Single and paired mutations in a computed minibinder complex with a YqeG family phosphatase

The target was the YqeG family HAD IIIA-type phosphatase from Candidatus Bipolaricaulota, and the binder was a 71-residue minibinder.

Target sequence: MRDDRRGSGGAVRCLRPDLIVRSIHDLDYDALHRQGVLALLYDLENTLCRWRDWQLDARTRALLRRLQDQGLRIAVLTNARVPPQHPLVLEMEELGIPVVASARKPFRQSFRRTLALLGVSPAQAAMIGDQVLTDVLGGRRAGMYTVLVEPVAHDESRPTKVNRWVERRLGWRIPAA

Starting binder sequence: METEEEREQREIERDFRFFLRVFEELARETGSANLLRPLADWFLGRLGDENPEFRRELEELRDRAYREYRQ

The two are predicted to dock like this:
Amino acid sequence: MRDDRRGSGGAVRCLRPDLIVRSIHDLDYDALHRQGVLALLYDLENTLCRWRDWQLDARTRALLRRLQDQGLRIAVLTNARVPPQHPLVLEMEELGIPVVASARKPFRQSFRRTLALLGVSPAQAAMIGDQVLTDVLGGRRAGMYTVLVEPVAHDESRPTKVNRWVERRLGWRIPAA
Amino acid sequence: METEEEREQREIERDFRFFLRVFEELARETGSANLLRPLADWFLGRLGDENPEFRRELEELRDRAYREYRQ
Repeated sequence: MRDDRRGSGGAVRCLRPDLIVRSIHDLDYDALHRQGVLALLYDLENTLCRWRDWQLDARTRALLRRLQDQGLRIAVLTNARVPPQHPLVLEMEELGIPVVASARKPFRQSFRRTLALLGVSPAQAAMIGDQVLTDVLGGRRAGMYTVLVEPVAHDESRPTKVNRWVERRLGWRIPAA
Repeated sequence: METEEEREQREIERDFRFFLRVFEELARETGSANLLRPLADWFLGRLGDENPEFRRELEELRDRAYREYRQ
């Protein structure tokens, strides 16, 4: 029946997200709020936008505004080296959304810094991203709720292939939206 | 006494050692070293230039896993 190994309770459990959804648009933000989430940390590439295509489409922009209007605090936490004067960063600043770039996820410093910027404890925050080895690992180790999303665009980059391999080998299913 | 830089470096070292444990457990649980090469390369690209000891440990883990688990 169960196919998991007895030793799977160790450090590797930090690779297991709390929730898997197809898209940030399929996420039930009301349910997160009922669980105590007051802040959302989003990865940028393949979560809010396509890889290396640092711009928001209208649907994503509308979502972020709606969530802010509902009182949720939002930040972007990305390993990408996004210049501070990039139009995306300027747009996020206009929305009041901090962009923490060059974050070096899964290391703790940028998670801690971002939580401090938002004024929340880890238990009050969700890390939402498409990579198990950075977003989920770092978020879970930081004590946050973790949401794994499908990449916005299929690509051949090694990090995306690693996500799929880990998910498949550890028996995690990609849930239907 | 301890500077902010020294505290951050100690925290980075602790996180690195935890991630090494995650990678070792991942290889054990999956029975495969196939992920360790790209994982090591990914982490070396983030850390290796700044910490030669971490580079050596990642390379040793990769090499040990390659000998012990299926390719």

Every structure and every effect described here came from computational modelling, and none has been checked by experiment.

The first mutant carried R64E, in helix 3 of the binder, and was predicted to stabilize the complex relative to the starting design. Neither R64 nor E64 had a steady contact with the target, so the contacts do not explain the gain directly. Small rearrangements appeared elsewhere: binder F23 reached target L133, L26 reached W165 and W42 reached V162, while T30 lost W165, L39 lost L133 and W42 lost T134. The mutation reversed a charge, which may have acted at longer range, but this is only a possibility. R64E was carried forward as the new baseline.

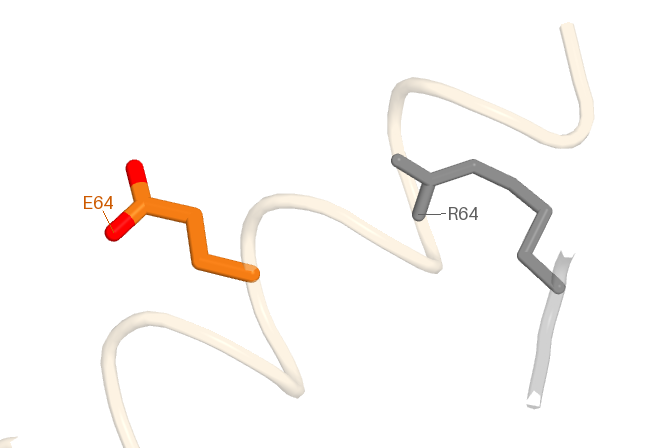
The R64E mutation, with the old side chain in gray and the new one in orange; target residues are blue in these close-ups, but none lies near enough to be drawn here. Each close-up shows one of several predicted models, with close polar atoms joined by dashes; the description keeps to bonds found in a majority of the models.

The next mutant combined T30F, in helix 1, with F43L, in helix 2, and was predicted to stabilize the complex further. In the baseline, T30 touched only target R169; F30 lay against both W165 and R169. At the other site, F43 had contacted P106, and the smaller L43 contacted P106 and F107. A likely reason for the gain is that an aromatic ring at position 30 offered W165 more nonpolar surface than threonine could. The two mutations were made together, however, so their shares cannot be separated. Both joined R64E in the baseline.

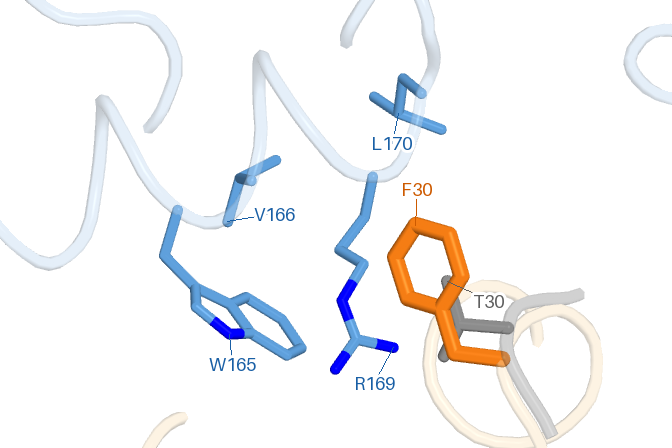
The T30F mutation, shown with target residues W165, V166, R169 and L170.

The F18E mutant, altered in helix 1, was predicted to strongly destabilize the complex. In the baseline, F18 sat against target A11, C14 and R141. With glutamate there, the model gave no reliable placement of the side chain at the interface. The probable cause is polarity: a charged group is poorly suited to the nonpolar surface of A11 and C14, and the nearby positive charge of R141 evidently did not compensate. The baseline was unchanged.

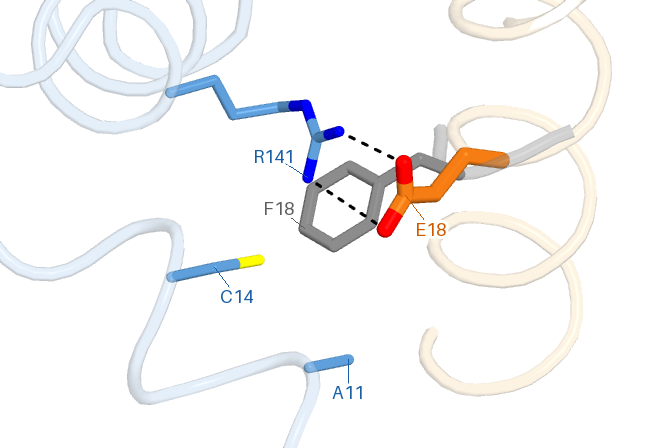
The F18E mutation, shown with target residues A11, C14 and R141.

The mutant pairing F19V (helix 1) with G45E (helix 2) was also predicted to strongly destabilize the complex. Binder F19 had contacted target P106, F107, L137 and R141, whereas V19 kept only marginal contact with P106 and L137. G45 had no steady contact, and E45 gained just a faint one with R158. Valine was probably too small to fill the space left by the ring, although the pairing leaves some of the blame open. The baseline stood.

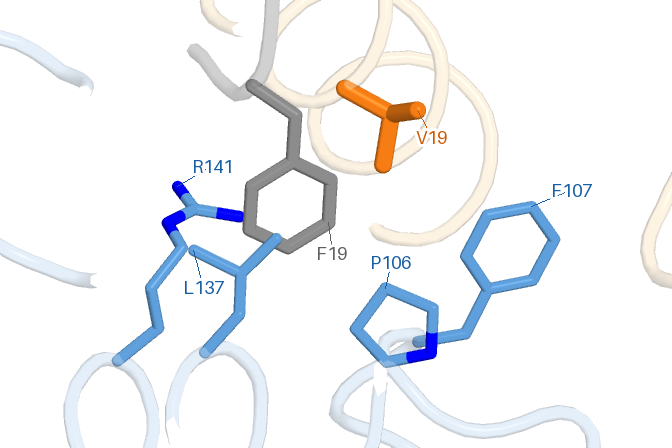
The F19V mutation in the mutant that also carried G45E, shown with target residues P106, F107, L137 and R141.

F19V was then paired with L47V, a helix 2 mutation, and this mutant too was predicted to destabilize the complex by a large margin. V19 again made only weak contact with target P106 and L137. L47 had lain against F107, and V47 now grazed R104 and F107. Both mutations removed nonpolar bulk, which probably weakened the packing, but this mutant alone could not say which mattered more. The baseline stayed as it was.

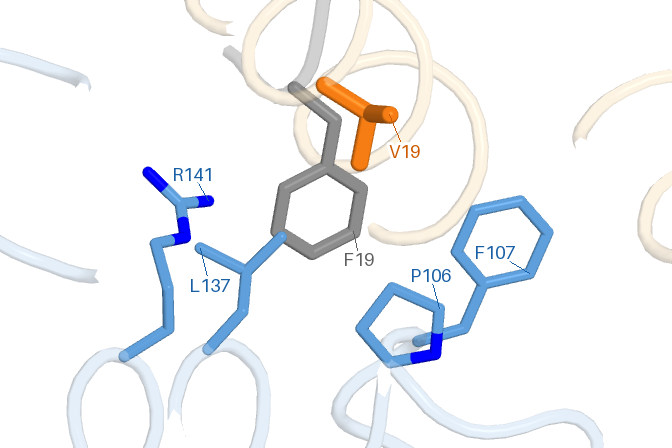
The F19V mutation in the mutant that also carried L47V, shown with target residues P106, F107, L137 and R141.

The mutant with F18W and R46V was predicted to strongly destabilize the complex. F18 had rested on target A11, C14 and R141, and R46, in helix 2, on F107. Neither W18 nor V46 could be placed with confidence. Tryptophan is nonpolar like phenylalanine but larger, so its size may have been the problem at position 18; the simultaneous loss of R46 prevents a firm assignment. The mutant was not carried forward.

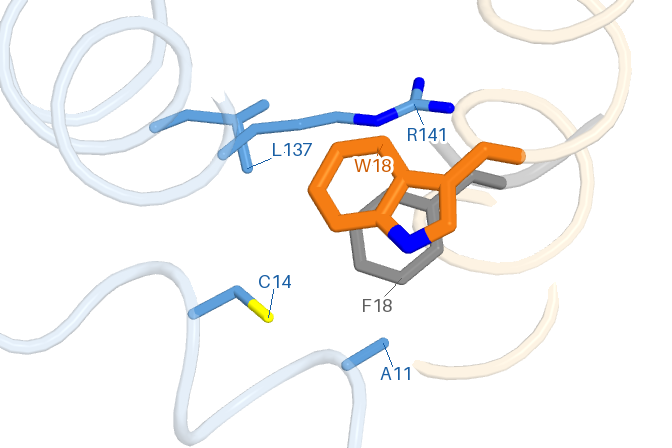
The F18W mutation, shown with target residues A11, C14, L137 and R141.

F19I and L26F, both in helix 1, were combined next, and the mutant was predicted to destabilize the complex severely. I19 retained target P106 and F107 but lost L137 and R141. L26 had contacted V12 and L15, while F26 turned to W165. The binder also shifted on the target, so individual contacts are hard to weigh. One reading is that the branched isoleucine could not replace the broad face of F19, but L26F may have contributed as much. The baseline was kept.

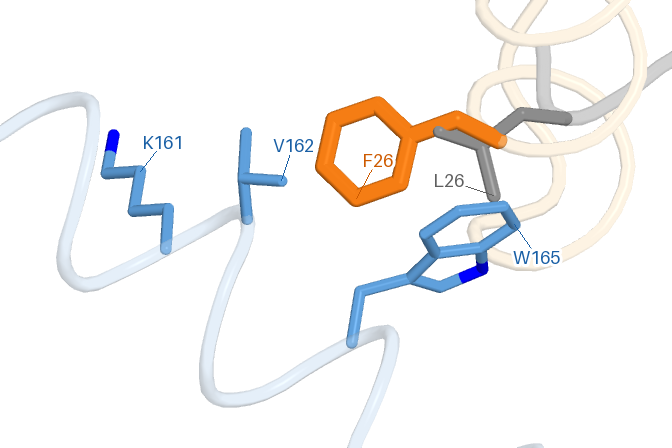
The L26F mutation, shown with target residues K161, V162 and W165.

The mutant with F18Y and L43F, the second of which restored the starting residue at position 43, was predicted to strongly destabilize the complex. Y18 kept target R141 but lost A11 and C14. F43 touched P106 and F107, just as L43 had. Elsewhere, E25 lost its hydrogen bond to the backbone of V12. Since the contacts at position 43 were unchanged, the added hydroxyl of Y18 is the likelier culprit, being polar where F18 had met nonpolar surface, though the pair was never separated. The baseline did not change.

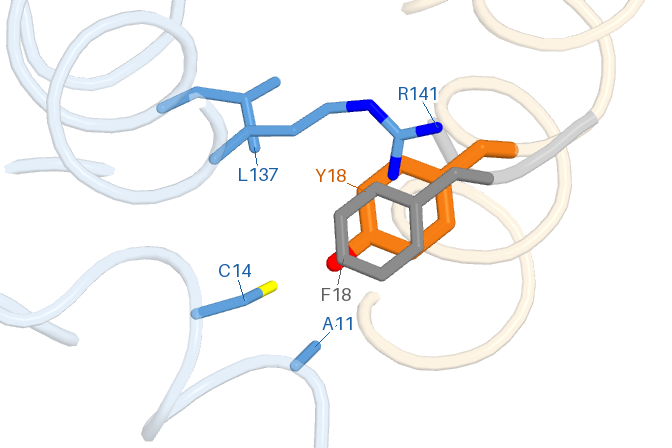
The F18Y mutation, shown with target residues A11, C14, L137 and R141.

L47V was also modelled alone, and this mutant was predicted to destabilize the complex, by a clear but not extreme margin. V47 still lay against target F107, as L47 had, while binder F23 lost its contact with L137. Valine's shorter side chain probably covered F107 less well. Because the F19V and L47V pair had fared far worse against the same baseline, F19V probably added to the damage there. The baseline remained in place.

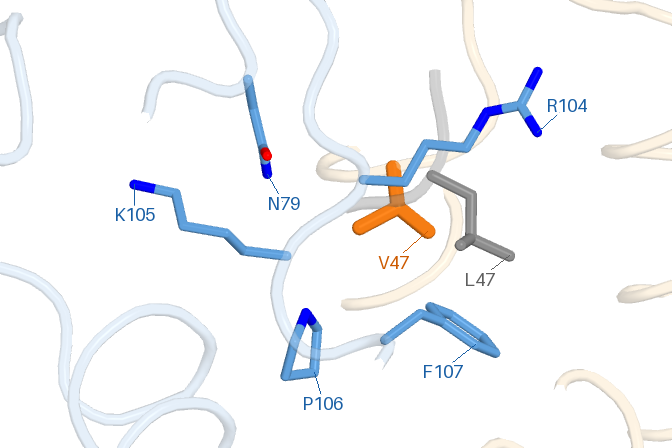
The L47V mutation, shown with target residues N79, R104, K105, P106 and F107.

The E25P mutant, changed within helix 1, was predicted to strongly destabilize the complex. E25 had contacted target G9, A11 and V12, and its side chain had hydrogen-bonded to the backbone of A11 and V12. P25 had no reliable placement. Proline cannot make those side-chain hydrogen bonds and is also a poor fit within a helix; either property could account for the loss. The mutation was not retained.

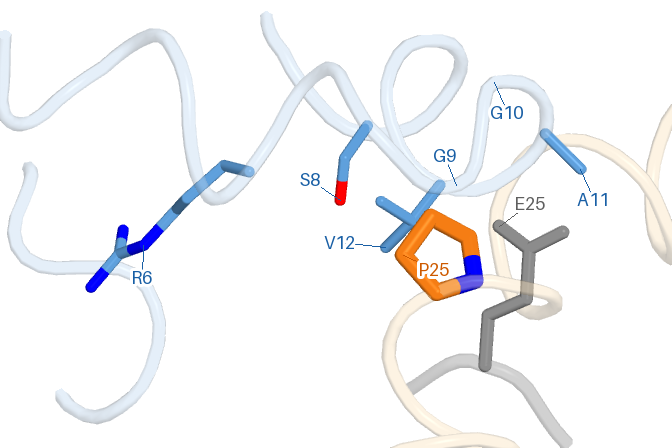
The E25P mutation, shown with target residues R6, S8, G9, G10, A11 and V12.

The W42V mutant, in helix 2, was predicted to destabilize the complex by a large margin. W42 had packed against target P106, L133 and T134. V42 made only fleeting contact with L133, R158, P159 and V162, and binder residues V22 and F23 both lost L137. The simplest inference is one of size: valine could not cover the surface that the large indole had occupied. The baseline was retained.

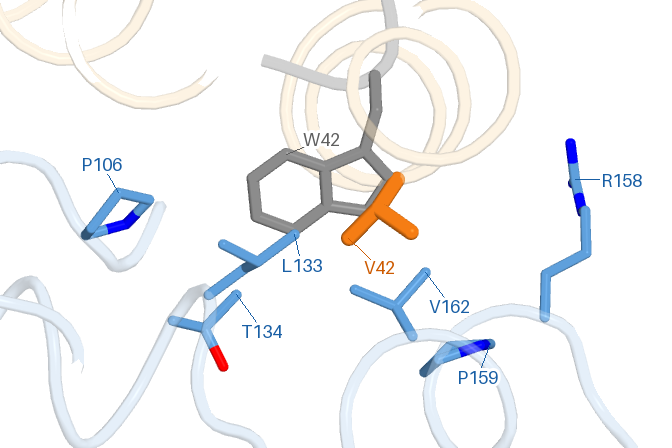
The W42V mutation, shown with target residues P106, L133, T134, R158, P159 and V162.

The D15W mutant, in helix 1, was predicted to strongly destabilize the complex. D15 had formed salt bridges with target R108 and R141, hydrogen-bonded to the backbone of R108, and lain against F107. W15 could not be placed confidently. Tryptophan has no negative charge to pair with the two arginines, which probably outweighed any benefit from its nonpolar surface. The baseline held.

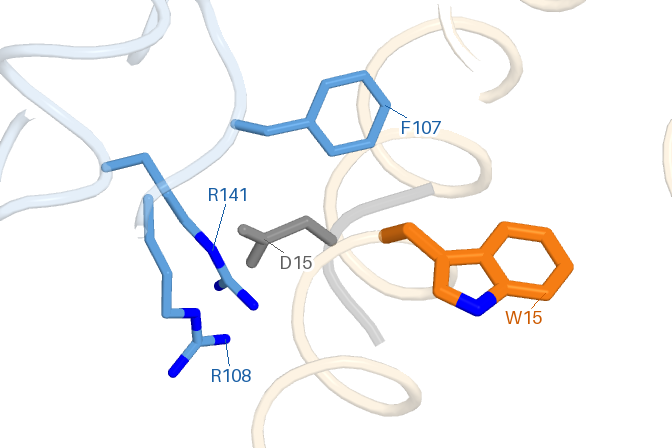
The D15W mutation, shown with target residues F107, R108 and R141.

F23L and E29K, both in helix 1, were tested together, and the mutant was predicted to destabilize the complex strongly. F23 had touched target L137, whereas L23 had no steady contact. E29 had barely met V12, and K29 lay against L170. Binder F19 also lost F107 and R141. The smaller leucine may have disturbed the packing around F19, but the charge reversal at position 29 is an equally open explanation. Neither mutation was kept.

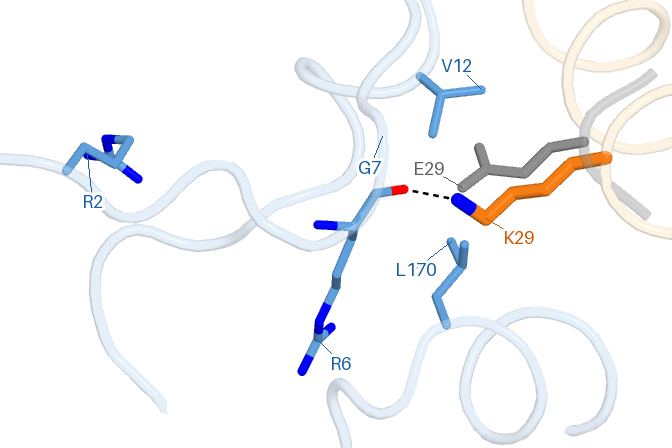
The E29K mutation, shown with target residues R2, R6, G7, V12 and L170.

The L39M mutant, in helix 2, was predicted to leave the stability of the complex about the same. L39 had made slight contact with target L133, and M39 lay against V162 instead. Exchanging one flexible nonpolar side chain for another probably cost little here. Binder F23 also lost L137, which suggests that the loss of this contact is not by itself enough to cause a large drop. The baseline was left unchanged.

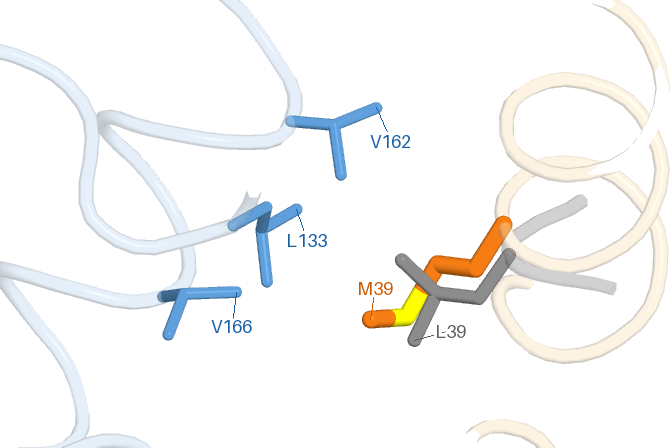
The L39M mutation, shown with target residues L133, V162 and V166.

The E50Q mutant, changed in a binder loop, was predicted to strongly destabilize the complex. E50 had formed a salt bridge with target R104, and Q50 had no confident placement. Glutamine is close to glutamate in size but uncharged, so the lost charge pairing is the natural explanation. The baseline again stood.

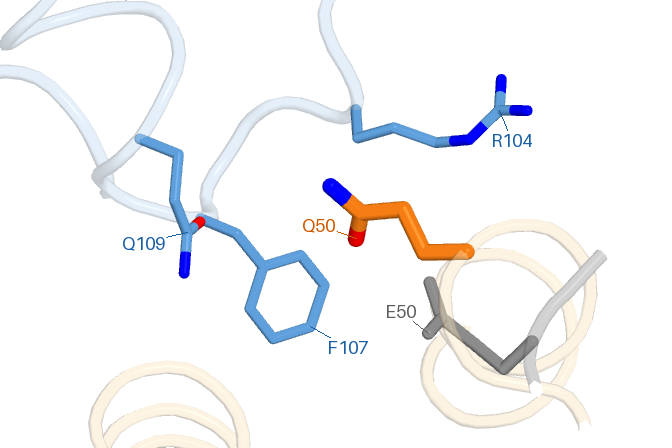
The E50Q mutation, shown with target residues R104, F107 and Q109.

The best design overall was therefore the starting binder with R64E, T30F and F43L, and it was predicted to form a more stable complex than the start.

Final binder sequence: METEEEREQREIERDFRFFLRVFEELAREFGSANLLRPLADWLLGRLGDENPEFRRELEELRDEAYREYRQ

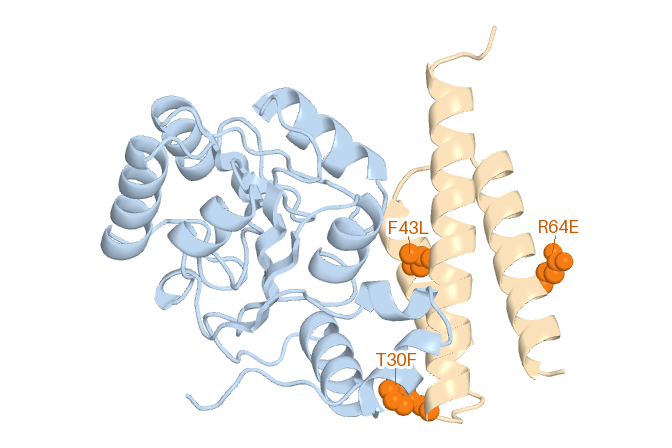
The whole final complex, with the target in pale blue, the binder in pale orange and the side chains that differ from the start as orange spheres.

Taken together, the predictions favor a binder that sets nonpolar side chains against this target's nonpolar patches and acidic ones against its arginines. At position 18, facing A11, C14 and R141, they favor phenylalanine: glutamate failed alone, and tryptophan and tyrosine failed in pairs. Position 19, facing P106, F107, L137 and R141, also appears to need phenylalanine, since valine and isoleucine did poorly, though always alongside another mutation. W42 should keep its bulk against P106, L133 and T134, and leucine is preferred to valine at position 47, against F107. Position 39 tolerated either leucine or methionine.

Acidic residues are favored at position 15, facing R108 and R141, and at position 50, facing R104, where even a neutral side chain of similar size was costly. E25, which bonds to the backbone of A11 and V12, should not become proline. Phenylalanine at 30, near W165 and R169, and leucine at 43, near P106 and F107, were favorable together, but their separate effects are unknown. Glutamate at 64 was favored for reasons the contacts do not show. The changes to avoid are those that shrink the large nonpolar side chains, put charge at position 18, or remove the acidic partners of the target's arginines.